# Nanobody replacements against a STAS-like domain-containing protein

The target was a STAS-like domain-containing protein from Alteromonadales.

Target sequence: MSEGIMEYKINLAKDFSEFPFGRYKDTDGEFTGEAFREDHLRPILIKIKSEDTLLIDLADVAIGIGSSFLNESFAGAVKKGYIDKESFLKILKIKCDDDLYEKEIKEYIIDATMNKNARS

Starting nanobody, numbered sequentially rather than by an antibody scheme: QVQLQESGGGLVQAGGSLRLSCAASGGTSGIEIMAWFRQAPGKAREFAAGISVPEGGKDYEDSVKGRFTISRDNAKNTMYLQMNSLKPEDTAVYYCAALEVKKTGGGYRTDKSVYWGKGTQVTVSS

Co-folded model of the target and the binder:
């Protein structure tokens, strides 16, 4: 049994929503970047190790994904201190029919700055 | 079934404005999100703007922030997209979309359905 390498996978459409939308749960509803970050990303990111991977499969999202959703979920994880940006970029893999979302997500992660009240 | 009908598209010169409308009908009480997507020739359909129902939270793609404004008239079940400072790259078919959320199976299941309008052409000439 391997104890050191995990390959985590999230299918955004099937595990969360076919229509990811908006930034904050209290203003934009349950399919938001905040909700995805807190309910799906955080449980993995706080325990993931440098040799592990996290695959985010976007291929089944037929309708597109807004920049506020992507920023709040992925860059938000860095800002909240769940994972540092260098570690996130190393373990994160994006599956999509084109490379535009992967580039956008990685740019948001690179531009993120951890908040001083993160981790609480 | 939710039915969506777009209107307001047309031909406009760069720098001009258009207002799109999307009227929703056919059992709209379960709609939680309405949005505008656009598809330029030879490109994938992309999100442009969206609004949550009933809270009215709004979200915009970075390329349209400050130029496009989404709004909704709850009494008319109609969503609007005010498009100002239009550029040739805004040329696309604009689609209205709605997410309906229903609980079924005595509340143990959440069913989500996406509905699309037929689209309205926006053409911005240089």
């Amino acid at each position: 049994m391997s104890e050191g390498i995990m390959e985590y996978k999230i299918n955004l459409a099937k595990d969360f929503s076919e229509f990811p939308f908006g930034r904050y749960k209290d203003t934009d509803g349950e399919f938001t970047g905040e909700a995805f970050r807190e309910d799906h990303l955080r449980p993995i990111l706080i325990k993931i190790k440098s040799e592990d991977t996290l695959l985010i499969d976007l291929a089944d999202v037929a309708i597109g994904i807004g920049s506020s959703f992507l920023n709040e979920s992925f860059a938000g994880a860095v800002k909240k201190g769940y994972i540092d940006k260098e570690s996130f970029l190393k373990i994160l893999k994006i599956k999509c029919d084109d490379d535009l979302y992967e580039k956008e997500i990685k740019e948001y992660i690179i531009d993120a700055t951890m908040n001083k009240n993160a981790r609480s | 079934q939710v039915q969506l009908q777009e209107s307001g598209g047309g031909l406009v010169q760069a720098g001009g404005s258009l207002r799109l409308s999307c009227a929703a009908s056919g059992g709209t009480s379960g709609i939680e999100i309405m949005a505008w997507f656009r598809q330029a020739p030879g490109k994938a359909r992309e999100f442009a703007a969206g609004i949550s129902v009933p809270e009215g939270g709004k979200d915009y793609e970075d390329s349209v922030k400050g130029r496009f404004t989404i709004s909704r008239d709850n009494a008319k079940n109609t969503m609007y997209l005010q498009m100002n400072s239009l550029k040739p790259e805004d040329t696309a078919v604009y689609y209205c979309a709605a997410l309906e959320v229903k609980k079924t199976g005595g509340g143990y299941r959440t069913d989500k359905s996406v509905y699309w309008g037929k689209g309205t052409q926006v053409t911005v000439s240089s």

All structures and binding effects here were computed, not measured, and may be mistaken.

## L99→W

Replacing binder L99 in CDR3 with tryptophan was strongly disfavored by the calculation. The leucine had rested against target F19 and F31, whereas the new design had no reliable placement on the target. The large indole may not have fitted beside those two rings. The starting sequence remained the baseline.

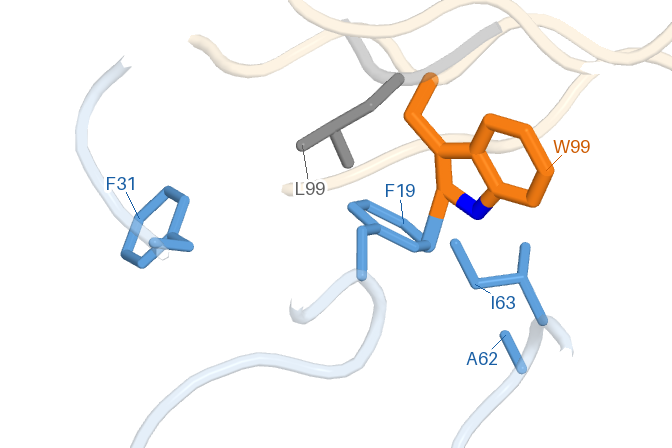
Binder L99→W near target F19, F31 and I63, with the old side chain gray, the new one orange and target residues blue. Throughout, dashed lines are the polar contacts of just the one model drawn; some don't hold up in repeat predictions, and the text doesn't count them.

## I33→P + G57→D + D59→S

Together, these replacements in CDR1 and CDR2 were predicted to diminish binding. Binder I33 had contacted target F19 and F21, and G57 had grazed target F21, T27 and D28. Binder D59 had lain against target F21 and G22 while hydrogen-bonding to S68.

The new arrangement was uncertain. Proline might have distorted CDR1, the added aspartate might have repelled target D28, or serine might have fallen short of target S68. None of the three was kept.

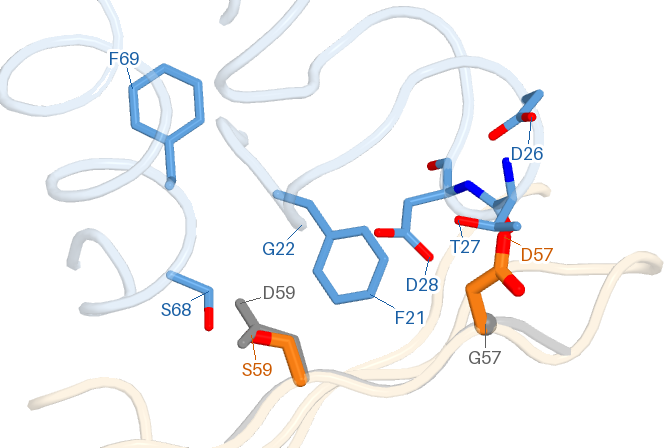
Binder G57→D and D59→S, laid onto the baseline pose near target F21, T27, D28 and S68.

## G50→L + S52→M + K112→F

The calculation strongly disfavored this set of hydrophobic replacements, and the baseline stood. In CDR2, G50 had lightly touched target F21, while S52 had contacted target D28 and hydrogen-bonded to the T27 backbone. In CDR3, K112 had bonded to the backbone of target F16 and leaned on F31.

No dependable pose emerged. Crowding at binder position 50 and the removal of polar side chains were plausible causes that this design could not separate.

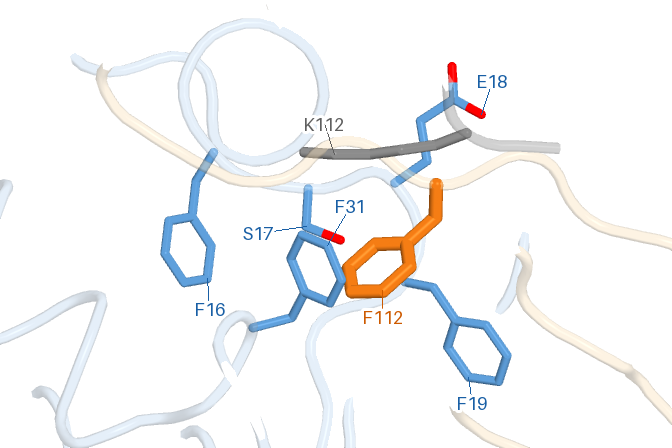
Binder K112→F, overlaid on the baseline pose beside target F16, F19 and F31.

## A35→G + G50→D + D59→E

A large loss of binding was predicted for this combination, which was dropped. Its geometry was unresolved, leaving only the old contacts to interpret. Glycine removed the CDR1 methyl group that had touched target F19, aspartate introduced a charge where the binder had approached target F21, and glutamate lengthened the partner of target S68. Burying a carboxylate beside a phenyl ring is generally costly, but any of the three could have contributed.

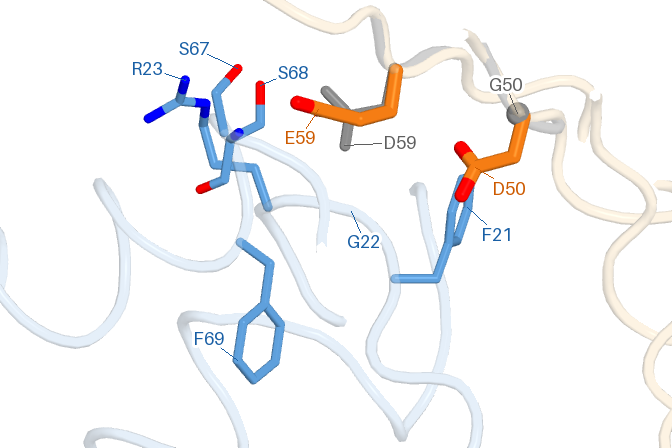
Binder G50→D and D59→E, superimposed on the baseline pose near target F21, G22 and S68.

## G57→R

Arginine at CDR2 position 57 was disfavored by the calculation and was not retained. The glycine had only brushed target F21, T27 and D28. Although a positive charge might seem suited to that aspartate, the design could not be placed with confidence. The site may have lacked room for a long side chain, or the loop may have relied on glycine's flexibility.

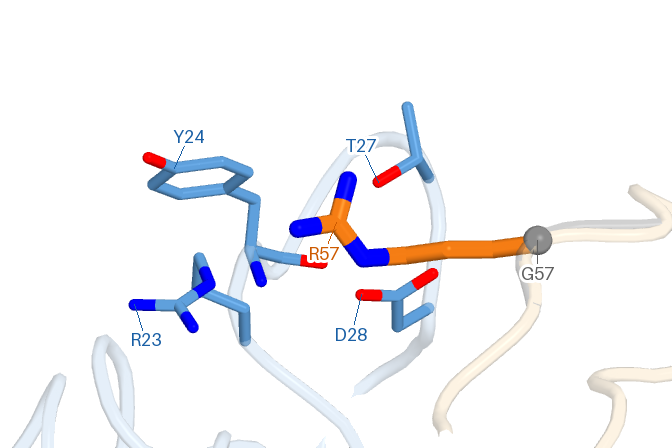
Binder G57→R, laid onto the baseline pose beside target R23, Y24, T27 and D28.

## S52→N + L99→F + K112→Y

This combination was predicted to boost binding and became the baseline. Binder N52 still contacted target D28 and now hydrogen-bonded to its backbone instead of that of T27. Binder F99 lay against target F19 and I63, while Y112 covered target F19 and F31 without lysine's bond to the F16 backbone.

The binder also shifted. Its D111 gained hydrogen bonds to target S17 and the E18 backbone, and its E32 moved away from the like-charged target E30. Binder A35 and V101 lost contact with target F19 and F31, respectively. Aromatic packing and the new polar contacts may have outweighed those losses, but no single replacement could be credited.

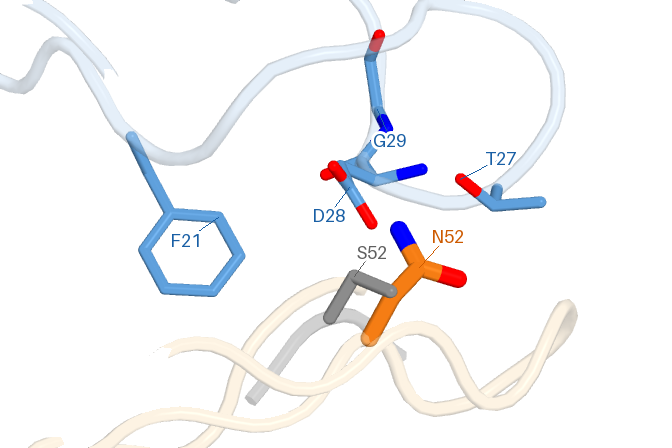
Binder S52→N beside target F21, T27, D28 and G29.

## G50→S + G57→N + V114→A

Predicted binding was essentially unchanged by these replacements, so the baseline was kept. Binder S50 skimmed target F21 as glycine had, and A114 in CDR3 preserved valine's contact with target F19. Binder N57 rested on target T27, in place of the backbone-to-backbone hydrogen bond that G57 made in the baseline.

As the pose shifted, binder R45 gained a backbone bond with target G64. However, binder N52 let go of target D28, and binder D59 came near that residue's negative charge. The gains and losses may have cancelled.

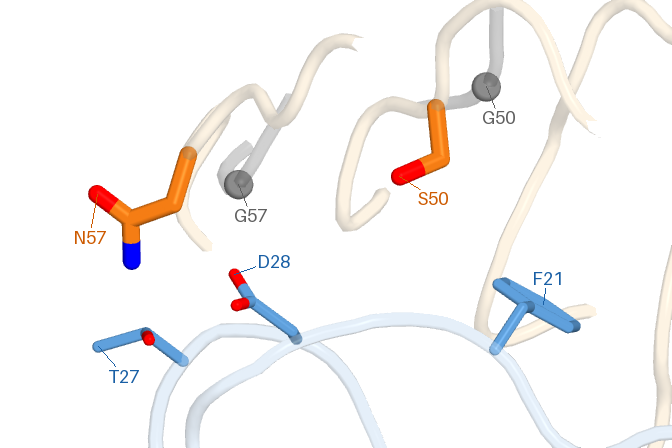
Binder G50→S and G57→N with target F21, T27 and D28.

## D111→G

The calculation was largely indifferent to glycine at CDR3 position 111, and it was not adopted. The aspartate had hydrogen-bonded to target S17 and the E18 backbone and touched F19, but it had also sat near the negative charge of E18. Glycine made only glancing contact with target F31. Meanwhile, binder K102 formed a salt bridge with target E18, and binder V114 reached target I63. Exchanging repulsion for attraction may have paid for the missing hydrogen bonds.

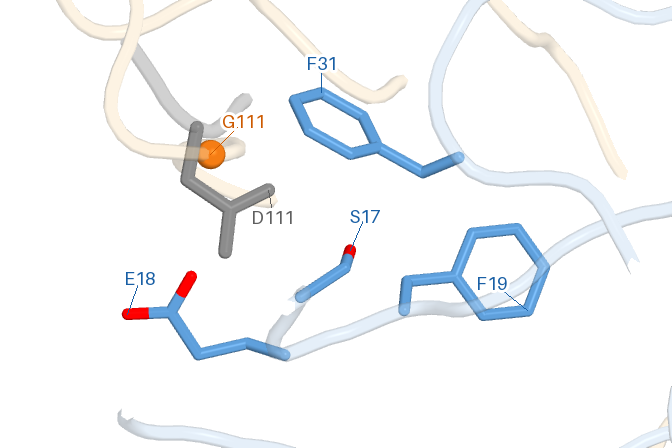
Binder D111→G near target S17, E18, F19 and F31.

## G50→V

Valine at CDR2 position 50 was predicted to diminish binding sharply, so glycine stayed. The baseline barely met target F21 here, which could have suggested a gap to fill, yet the valine design yielded no trustworthy pose. Serine had been tolerated in one combination, while leucine and aspartate had appeared in disfavored ones. That pattern suggested room for only a very small residue.

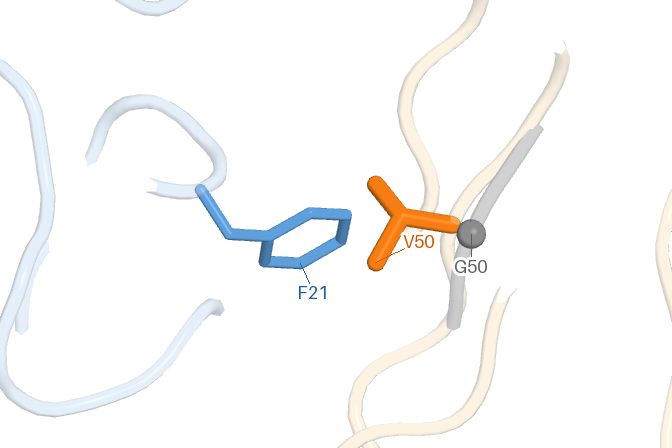
Binder G50→V, overlaid on the baseline pose next to target F21.

## N52→Q + K58→R + D59→E

These chemically conservative CDR2 replacements were heavily disfavored by the calculation and were discarded. Binder N52 had bonded to the backbone of target D28, which binder K58 had just grazed, and binder D59 had bonded to target S68. The new contacts could not be assigned reliably. Hydrogen bonds depend on distance and angle, so extra length at position 52 or 59 may have spoiled the fit despite preserving the functional groups.

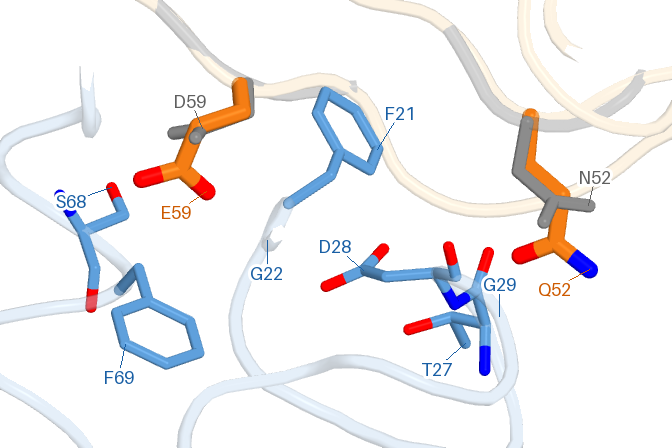
Binder N52→Q and D59→E, superimposed on the baseline pose near target F21, G22, D28 and S68.

## D111→I

Predicted binding fell steeply with isoleucine at binder position 111, and the baseline held. Isoleucine lay against target E18 without aspartate's hydrogen bonds, and binder Y112 lost contact with target F31. Glycine had shed the same bonds at no apparent cost, so their loss alone was an unlikely explanation. A branched, nonpolar side chain may have suited this polar edge poorly, and no compensating salt bridge appeared.

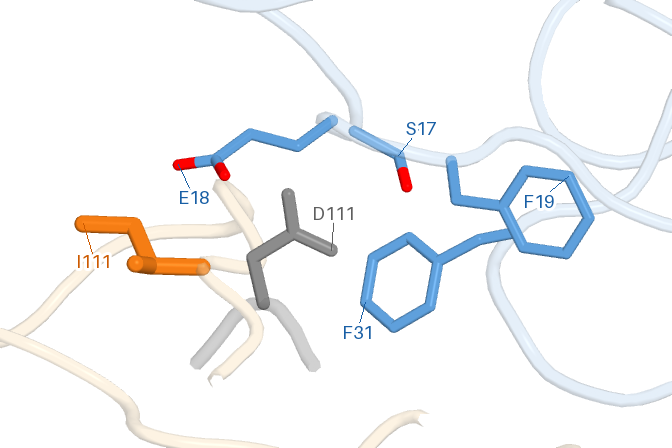
Binder D111→I beside target S17, E18, F19 and F31.

## E55→L

Leucine at CDR2 position 55 was strongly favored by the calculation and was carried forward. Both side chains rested on target T27, which lies between the acidic D26 and D28. Leucine plausibly preserved that packing while removing a negative charge from an already negative neighborhood.

The pose shifted as well. Binder F99 exchanged target I63 for F31, binder V101 regained target F31, and binder D111 lost its contacts with target S17. Some of the benefit may therefore have arisen in CDR3, away from the replacement.

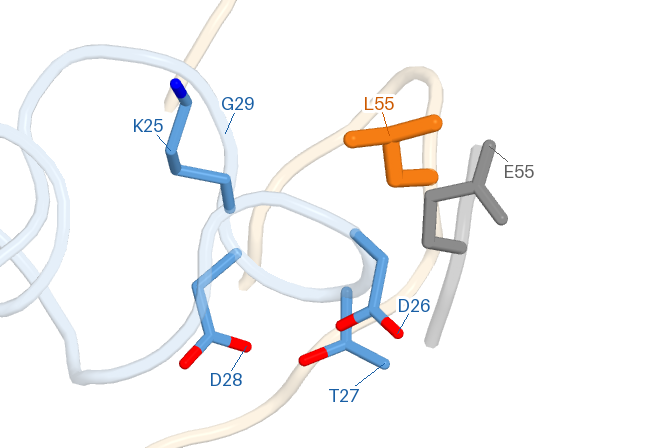
Binder E55→L alongside target K25, D26, T27, D28 and G29.

## G57→K

Lysine at binder position 57 was predicted to diminish binding greatly and was set aside. It touched target T27, but glycine's backbone hydrogen bond to that residue was gone, and the binder adopted a different pose. As with arginine, nearby target acids were apparently not enough to make a long, positive side chain useful here.

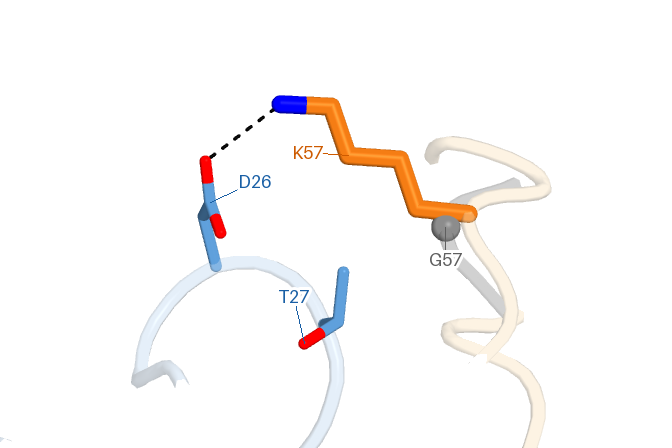
Binder G57→K near target D26 and T27, with the old binder laid onto the new pose.

## G57→D

The calculation strongly disfavored aspartate at the same position, leaving the baseline intact. Glycine had bonded to the backbone of target T27, whereas this design had no well-defined placement. Repulsion from target D26 and D28 was possible, but both charge signs had now been disfavored. Since neutral asparagine had been tolerated in a combination, the close approach of the two backbones may have left little room to solvate any charge.

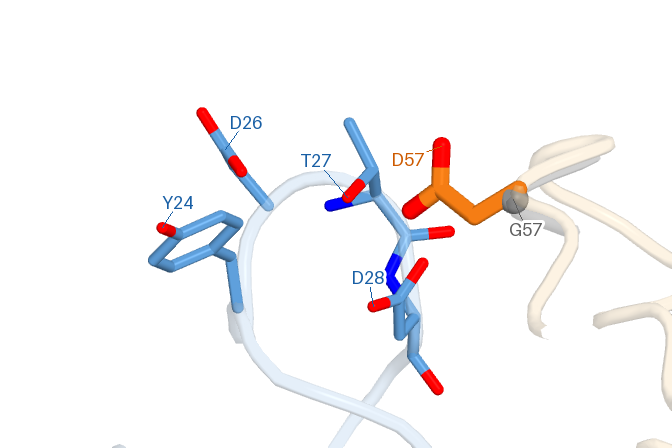
Binder G57→D, overlaid on the baseline pose near target Y24, D26, T27 and D28.

## Y112→R

A boost in binding was predicted for arginine at CDR3 position 112, and this design became the baseline. Arginine kept tyrosine's contact with target F31 and added a hydrogen bond to the backbone of target F16, recovering the pairing made by the original lysine. The site seemed to suit a long side chain that could lie along a ring and donate a hydrogen bond from its tip.

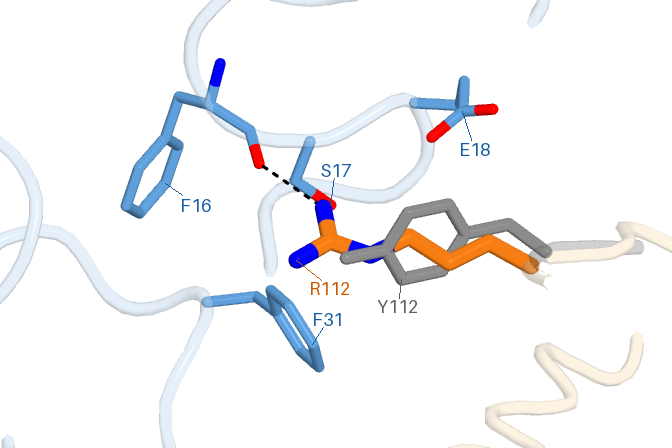
Binder Y112→R with target F16, S17, E18 and F31.

## V101→G

Trimming V101 in CDR3 to glycine was disfavored by the calculation, so valine remained. It had packed against target F31, whereas glycine made no consistent target contact. Binder F99 also lost target F31, binder A97 lost target F19, and binder R112 lost its bond to target F16. New contacts from binder F47 to target F19 and binder D62 to target S67 evidently did not compensate. Valine may have helped seat the surrounding loop.

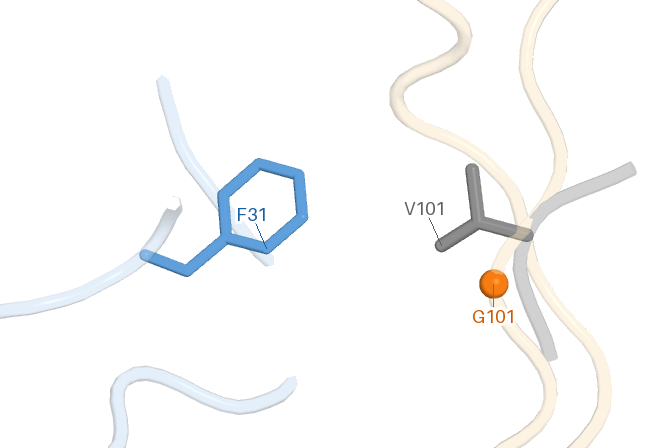
Binder V101→G next to target F31.

## N52→R

Arginine at CDR2 position 52 was predicted to diminish binding severely and was not kept. Asparagine had fitted against target D28 and bonded to its backbone. A salt bridge was conceivable, but no credible pose supported one. Methionine and glutamine had also appeared here in disfavored combinations, consistent with a site suited to short polar residues.

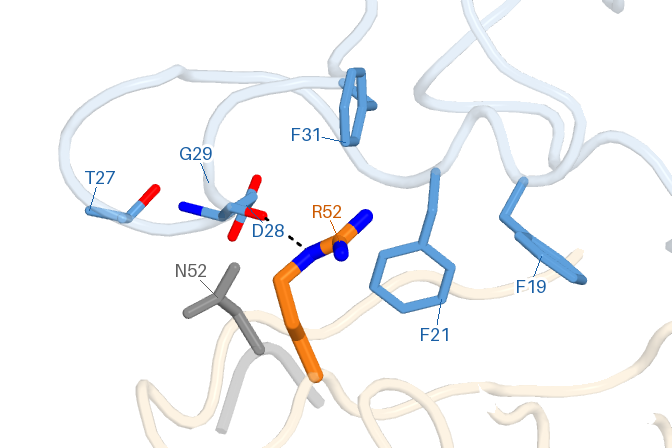
Binder N52→R near target F21, T27, D28 and F31.

## The resulting design

The best design carried S52→N + E55→L + L99→F + K112→R. The calculation strongly favored it over the starting nanobody, and its interface was predicted with confidence.

Final sequence: QVQLQESGGGLVQAGGSLRLSCAASGGTSGIEIMAWFRQAPGKAREFAAGINVPLGGKDYEDSVKGRFTISRDNAKNTMYLQMNSLKPEDTAVYYCAAFEVKKTGGGYRTDRSVYWGKGTQVTVSS

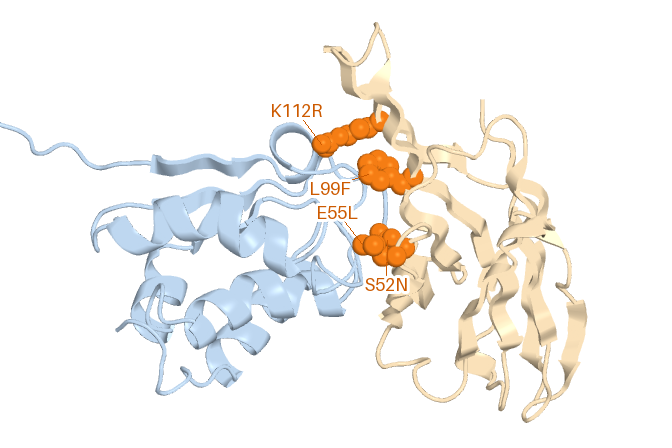
The whole final complex, with the target pale blue, the binder pale orange and side chains that differ from the start as orange spheres.

## What the predictions favored

The predictions favored a hydrophobic surface fitted around target F19, F21, F31 and I63. Binder I33, A35, A97, F99, V101 and V114 supplied it, along with framework residues F37, F47 and W116, which were never varied. Size appeared to matter: leucine and phenylalanine were accommodated at position 99 but tryptophan was disfavored, as was removing the V101 side chain.

Around that core, the favored binder had short polar residues at 52 and 59, bonding to target D28 and S68, and framework E61 bonding to target S67. Arginine at binder position 112 served both target F31 and the F16 backbone. Facing the acidic target loop around T27, leucine in place of binder E55 gave the clearest predicted gain, while binder G57 provided a backbone hydrogen bond.

The predictions argued against residues larger than serine at binder position 50, long side chains at 52, either charge at 57 and isoleucine at 111. Replacements of binder D59 were also disfavored, although they were only tested in combinations.